The starting design was a 121-residue nanobody directed at a SipL SPOCS domain-containing protein from Lymphocystivirus. All structures and outcomes described here are model predictions, untested by experiment.

Target: MIVTEIIHLKPCDMINSFNQVCLDHLRSLRVNKIYKPAGYITDVTHIISISSVICEGTKLSVEISYEINAIKPCDLIDSYSISKLLESGIFVQLEYAHILIIGGILNDEKYVFECCKFSFYDQINFKPLAFRLKKYKGNYIYAIVANHVCKQV

Starting nanobody: QVQLQESGGGLVQAGGSLRLSCAASGRTIDNFVMGWYRQAPGKERELVATIDDDGETYYADSVRGRFTIARDNAKNTVYLQMNSLNPEDTAVYYCNADEETDDVFALNEYWGQGTQVTVSS

The two are predicted to dock like this:
Amino acid sequence: MIVTEIIHLKPCDMINSFNQVCLDHLRSLRVNKIYKPAGYITDVTHIISISSVICEGTKLSVEISYEINAIKPCDLIDSYSISKLLESGIFVQLEYAHILIIGGILNDEKYVFECCKFSFYDQINFKPLAFRLKKYKGNYIYAIVANHVCKQV
Amino acid sequence: QVQLQESGGGLVQAGGSLRLSCAASGRTIDNFVMGWYRQAPGKERELVATIDDDGETYYADSVRGRFTIARDNAKNTVYLQMNSLNPEDTAVYYCNADEETDDVFALNEYWGQGTQVTVSS
Repeated sequence: MIVTEIIHLKPCDMINSFNQVCLDHLRSLRVNKIYKPAGYITDVTHIISISSVICEGTKLSVEISYEINAIKPCDLIDSYSISKLLESGIFVQLEYAHILIIGGILNDEKYVFECCKFSFYDQINFKPLAFRLKKYKGNYIYAIVANHVCKQV
Repeated sequence: QVQLQESGGGLVQAGGSLRLSCAASGRTIDNFVMGWYRQAPGKERELVATIDDDGETYYADSVRGRFTIARDNAKNTVYLQMNSLNPEDTAVYYCNADEETDDVFALNEYWGQGTQVTVSS
């Protein structure tokens, strides 16, 4: 995925090339965080282009296009460990997402759907229905409402 | 519990500038992610810009480099400076406030009534 933004750099000692300075700054700024246009960024792989560099007093404003690897809610297709069983649904907590899986009933410490039952620590598959970006404990996360996915008919 | 009032909209020529304001009342905005959205006739509402409680900003690609969002928590107000306006920026602009909570599924989001921005060519 390609991202374009304007970043601001301080005039520091240039030990590395300008390209490497920008790449290191982008990695510090974006990796292991949600960046709204892109998703949860796992890596900034390389710079594609630098389209402008403008000096504004003591700071440089740099327009950069760069390549990333990211996770979006639609990429959550694997099985995940259940974190909690709630009256409202099955709760799965990831570093970058809180998922509420709806459509069942809590019965006898198990969450029951039409085709299957789940207990605490079981693995579950789900399909996202809707998501929002929310700020939680100082960090952005995806808040996802999902349906379960029955593996077998 | 939070009321948002937009102002500063109007008619402007292409290439011109406007500054939108969003005054919040009822509660302080200190723990809110504040944003501006817009809706053109016949289109879905789209995100324009956000600013969080730490001051980190986001901009849609269509407004990048032309618009600036700012917050003044002392005045309980958020601003959108819009420069180099073009007719495609014509829309109703809405202020949004989204509270940081421990329950991310709680409905702690508030909207303003909107302010019309019209850019003539």

Residues are numbered sequentially along each chain, without an antibody scheme. The nanobody sat against a largely β-stranded surface. In CDR3, F105 lay among target F91, H98, I99, L100, A143, I144 and V145, with its neighbor V104 bound alongside. Acidic residues of CDR2 and CDR3 paired with target R30, R132, K134 and K135. Each round edited the best design so far, called the parent.

## Round 1

The edits were D to S at position 30 (CDR1), T to I at 57 (CDR2) and N to S at 108 (CDR3). None of the old residues had steady target contact. Predicted binding rose, and all three edits were kept.

Only S108 made a new contact, a hydrogen bond to target K134 that may have contributed to the gain. Binder E100 also settled against target Y136 and K137, while binder D98 lost its salt bridge to target R132.

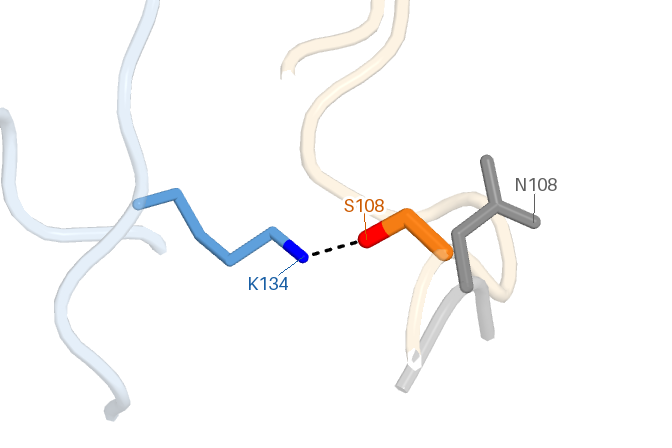
N to S at position 108 beside target K134, with the old side chain gray, the new one orange and target residues blue. Here and below, any dashes link polar atoms that lie close in one sampled model; the description keeps to bonds found in a majority of the models.

## Round 2

This round changed G to D at position 55 and Y to D at 58, both in CDR2, and S to N at 108. G55 had no steady contact, Y58 rested on target K36 and P37, and S108 bonded to target K134. The variant was predicted to bind less tightly, so the parent stayed.

D58 formed a salt bridge with target K36 but left P37, and neither D55 nor N108 engaged the target. The new charge pair probably did not repay the lost ring packing and hydrogen bond.

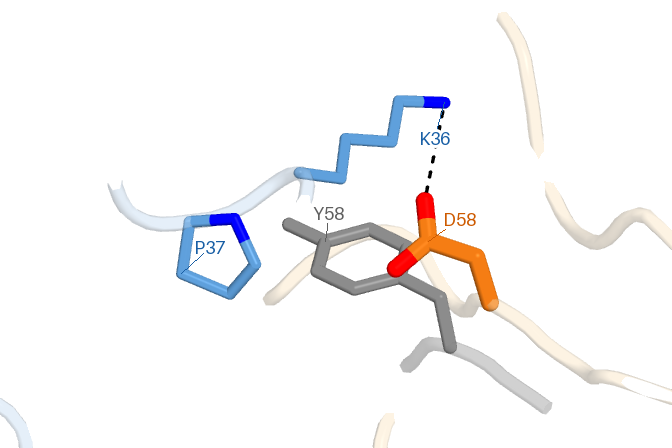
Y to D at position 58, with target K36 and P37.

## Round 3

Two CDR3 edits followed: D to S at position 102, which grazed target Y136, and S to T at 108, the partner of target K134. Together they weakened the modelled interaction and were dropped.

Both contacts survived, but binder E100 no longer lay against target Y136 and K137. The added methyl or the lost charge may have shifted the loop.

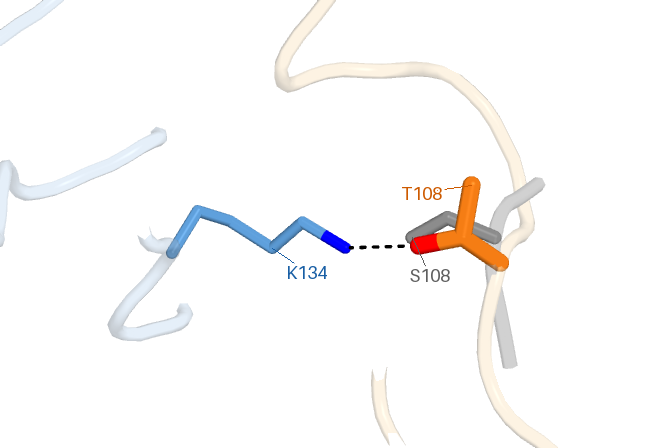
S to T at position 108, with target K134.

## Round 4

The edits were D to S at position 53 (CDR2), which paired with target K135, and F to L at 105, in the target's hydrophobic patch. Binding was expected to be much weaker, and the parent was retained.

The variant could not be placed reliably. Leucine may cover the patch less fully than a phenyl ring, and serine cannot form the salt bridge.

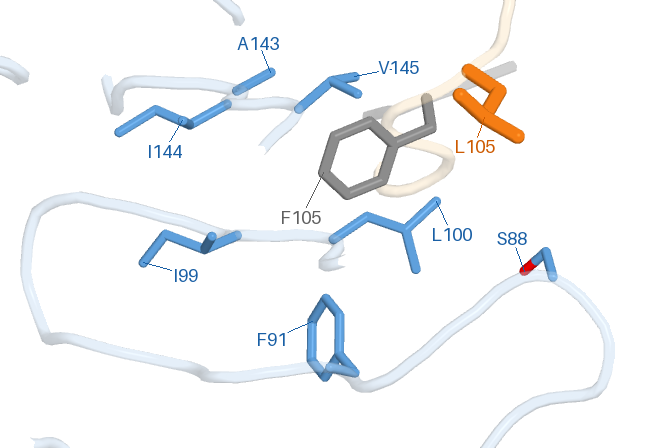
F to L at position 105, with target residues including F91, I99, L100 and V145.

## Round 5

This round changed E to H at position 100 and F to W at 105. E100 lay along target K135 to K137 and hydrogen-bonded to the backbone of K137 and G138, while F105 occupied the hydrophobic patch. The substitutions greatly reduced predicted affinity and were discarded.

No dependable binding mode emerged. Histidine would poorly mimic a carboxylate accepting backbone hydrogen bonds, and tryptophan may be too bulky for the patch.

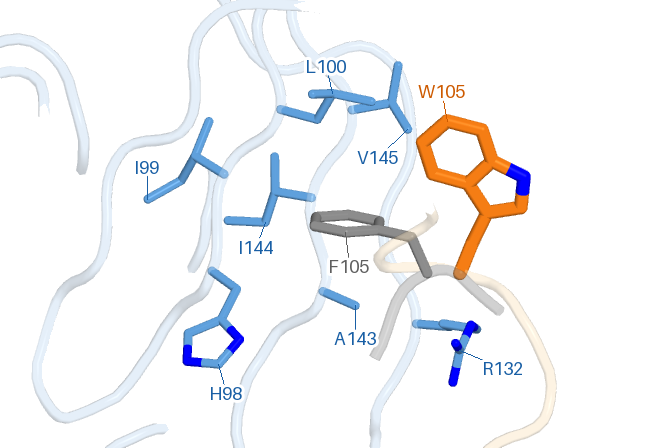
F to W at position 105, with target residues including H98, I99, L100 and V145.

## Round 6

CDR2 received D to N at position 52 and Y to L at 58. D52 paired with target K135 and hydrogen-bonded to Y140, and Y58 rested on target K36 and P37. The changes severely impaired computed binding, leaving the parent in place.

The binder's position became uncertain, perhaps because a charge pair and an aromatic contact were removed together.

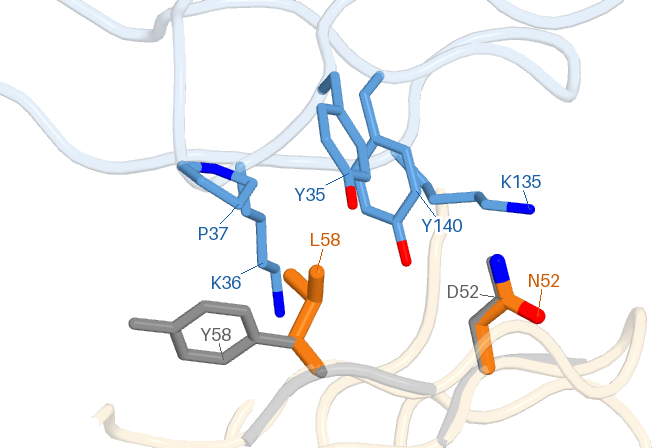
D to N at position 52 and Y to L at 58, laid onto the earlier pose, with target K36, P37, K135 and Y140.

## Round 7

Y to D at position 58 was combined with A to S at 106 (CDR3). The tyrosine contacted target K36 and P37, and the alanine had no steady partner. Predicted binding dropped, and neither edit was kept.

D58 touched only target K36, without a salt bridge, and S106 just brushed target R132. As in round 2, losing the ring's contact with P37 was a plausible cost.

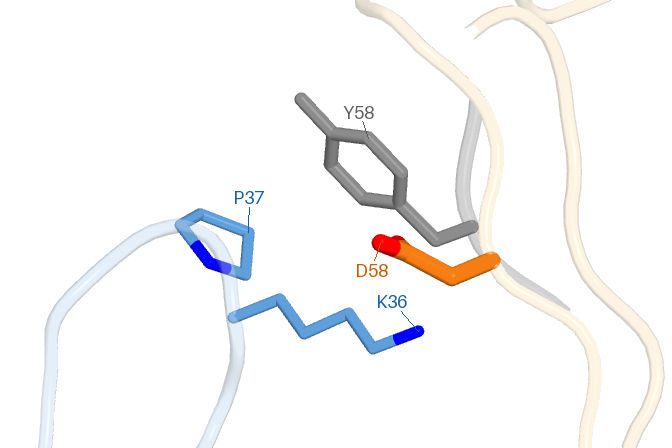
Y to D at position 58, near target K36 and P37.

## Round 8

The edits were D to F at position 54 (CDR2), which paired with target K135, and F to R at 105, in the hydrophobic patch. The variant was modelled as binding far less tightly and was set aside.

It had no reliable placement. Burying a charge among nonpolar residues would be costly, and the salt bridge from position 54 was also forfeited.

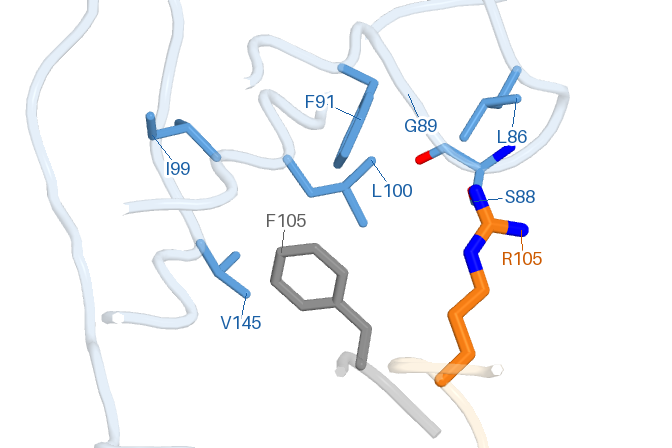
F to R at position 105, laid onto the earlier pose, with target residues including F91, I99, L100 and V145.

## Round 9

This round changed E to S at position 56 (CDR2), which paired with target R30, and D to Y at 102, which lightly touched target Y136. The pair sharply weakened the predicted interaction, so the parent stood.

No clear complex was obtained. Both edits removed negative charge facing a basic surface, which may explain the loss.

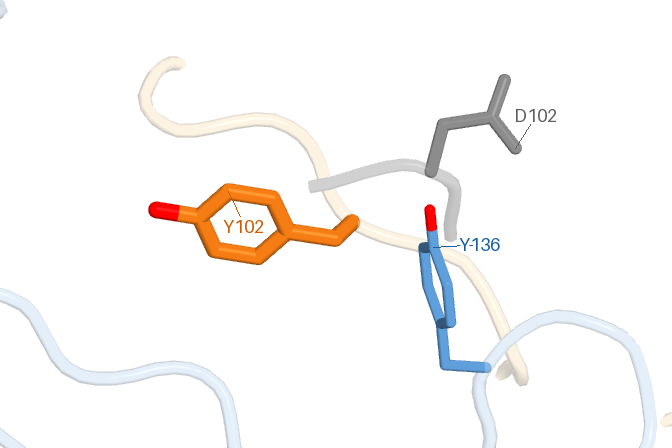
D to Y at position 102, laid onto the earlier pose, with target Y136.

## Round 10

CDR2 received T to Q at position 50 and D to W at 53. T50 hydrogen-bonded to target K36, and D53 paired with target K135. Binding was expected to be tighter, and this variant became the parent.

W53 spread across target K135, G138, N139 and Y140, while Q50 skimmed target K36 and Y140. Binder D52 and D54 lost their salt bridges to K135, and D52 its bond to Y140. Instead, target K135 paired with binder E100 and hydrogen-bonded with the backbones of binder N31 and T101. Broad indole packing and these new bonds probably outweighed the lost pairs. Binder Y58 no longer held a steady contact.

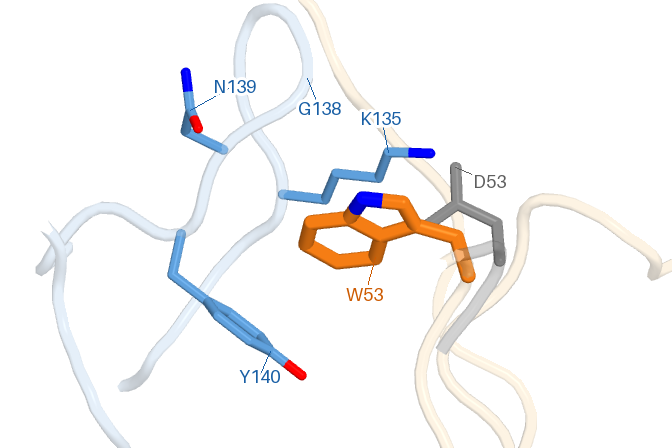
D to W at position 53, with target K135, G138, N139 and Y140.

## Round 11

The edits were Y to F at position 58, now without a steady partner, and S to Q at 108, which bonded to target K134. They reduced predicted affinity and were not retained.

F58 only brushed target K36, and Q108 only brushed target K134. The longer glutamine probably could not reproduce serine's hydrogen bond.

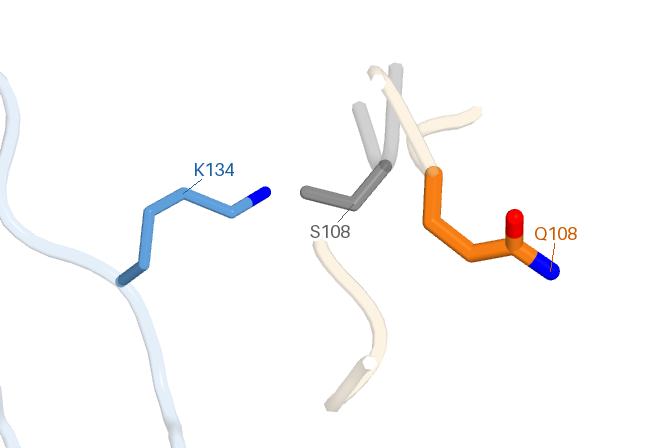
S to Q at position 108, with target K134.

## Round 12

The same sites received Y to M at position 58, which lacked steady contact, and S to D at 108, the partner of target K134. Computed binding was badly impaired, and the parent remained.

The variant found no convincing placement. Aspartate might have been expected to suit a lysine, so the contacts do not explain a loss this large.

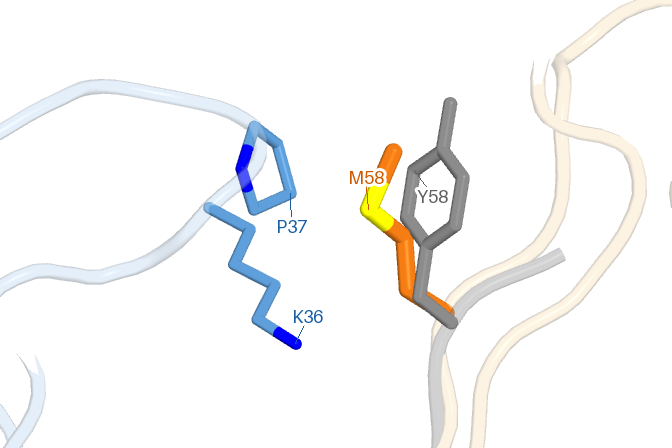
Y to M at position 58, with target K36 and P37.

## Round 13

CDR3 received D to G at position 102, which grazed target Y136, and F to Y at 105, in the hydrophobic patch. Predicted binding fell steeply, and the edits were dropped.

The nanobody adopted a different pose, with Y105 making no steady contact and G102 lightly touching target L100 and V145. The patch may not accommodate a hydroxyl, and glycine may have loosened the loop.

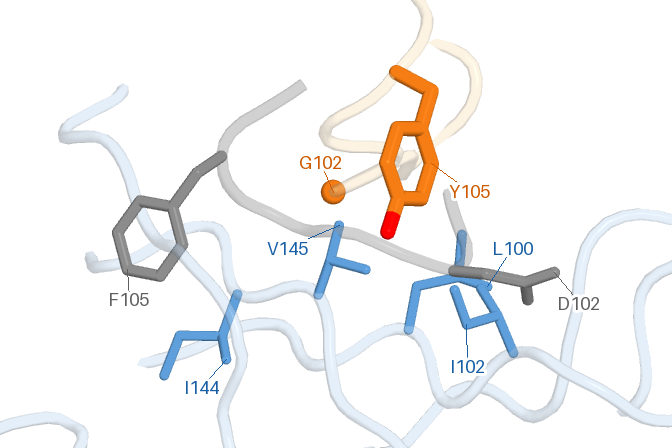
F to Y at position 105 and D to G at 102, with the old binder laid onto the new pose and target L100, I102, I144 and V145.

## Round 14

The edits were Y to N at position 58, which had no steady contact, and D to N at 98 (CDR3), which paired with target K134. The variant was predicted to bind much less tightly and was discarded.

Its placement was unresolved. Neutralizing the partner of target K134 was the likelier cause, though it was not tested alone.

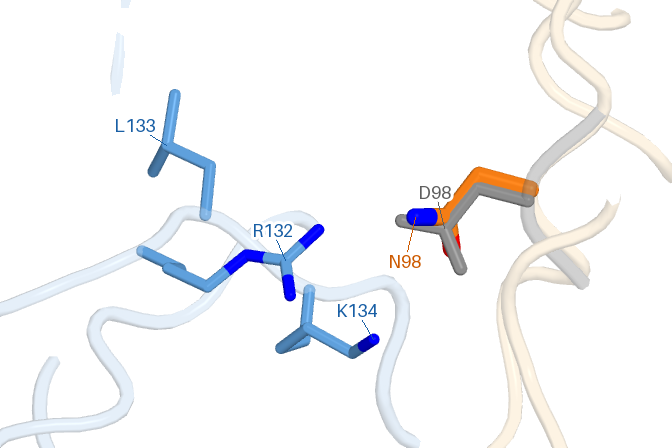
D to N at position 98, laid onto the earlier pose, with target R132, L133 and K134.

## Round 15

This round changed Y to D at position 58 and L to N at 107 (CDR3). Neither old residue steadily contacted the target. The pair strengthened the modelled interaction and was kept.

Neither new residue made steady contact either, so any effect was probably indirect. Binder D52 regained its hydrogen bond to target Y140 and lay against it, while binder E100 lost its salt bridge to target K135. Unlike in rounds 2 and 7, replacing Y58 sacrificed no packing, which may explain why it was tolerated.

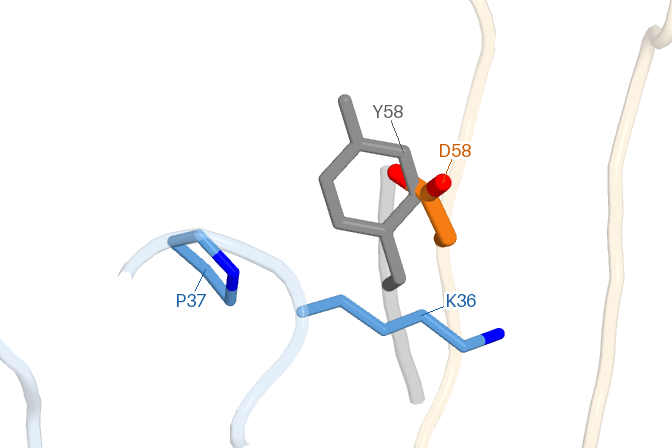
Y to D at position 58, shown with target K36 and P37.

## What the predictions favor

The best design combined the edits of rounds 1, 10 and 15. It had a confidently modelled interface and was predicted to bind far better than the start.

Final nanobody: QVQLQESGGGLVQAGGSLRLSCAASGRTISNFVMGWYRQAPGKERELVAQIDWDGEIDYADSVRGRFTIARDNAKNTVYLQMNSLNPEDTAVYYCNADEETDDVFANSEYWGQGTQVTVSS

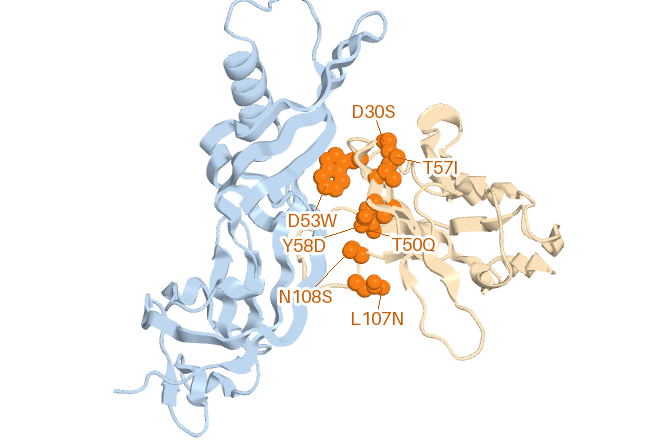
The final complex, with the target pale blue, the binder pale orange and side chains that differ from the start as orange spheres.

Because edits always came in groups, single-position preferences are inferences. The predictions favor phenylalanine at binder position 105, beside V104, to cover the hydrophobic patch around target F91, L100 and V145. They also favor a broad aromatic at 53 against target K135, N139 and Y140.

Around these anchors, the favored binder places carboxylates at 56, 98 and 109 against target R30, K134 and R132. It uses E100 to bind the backbone of target K137 and G138, and D52 and Q50 to hydrogen-bond with target Y140 and K36. A small serine at 108 suits target K134.

The models argue against replacing F105 with smaller, larger or more polar residues, enlarging S108, or removing the acids at 52, 56, 98, 100 and 102. Position 58 depends on context: its tyrosine appears worth keeping while it rests on target K36 and P37, and may give way to aspartate once that contact has gone.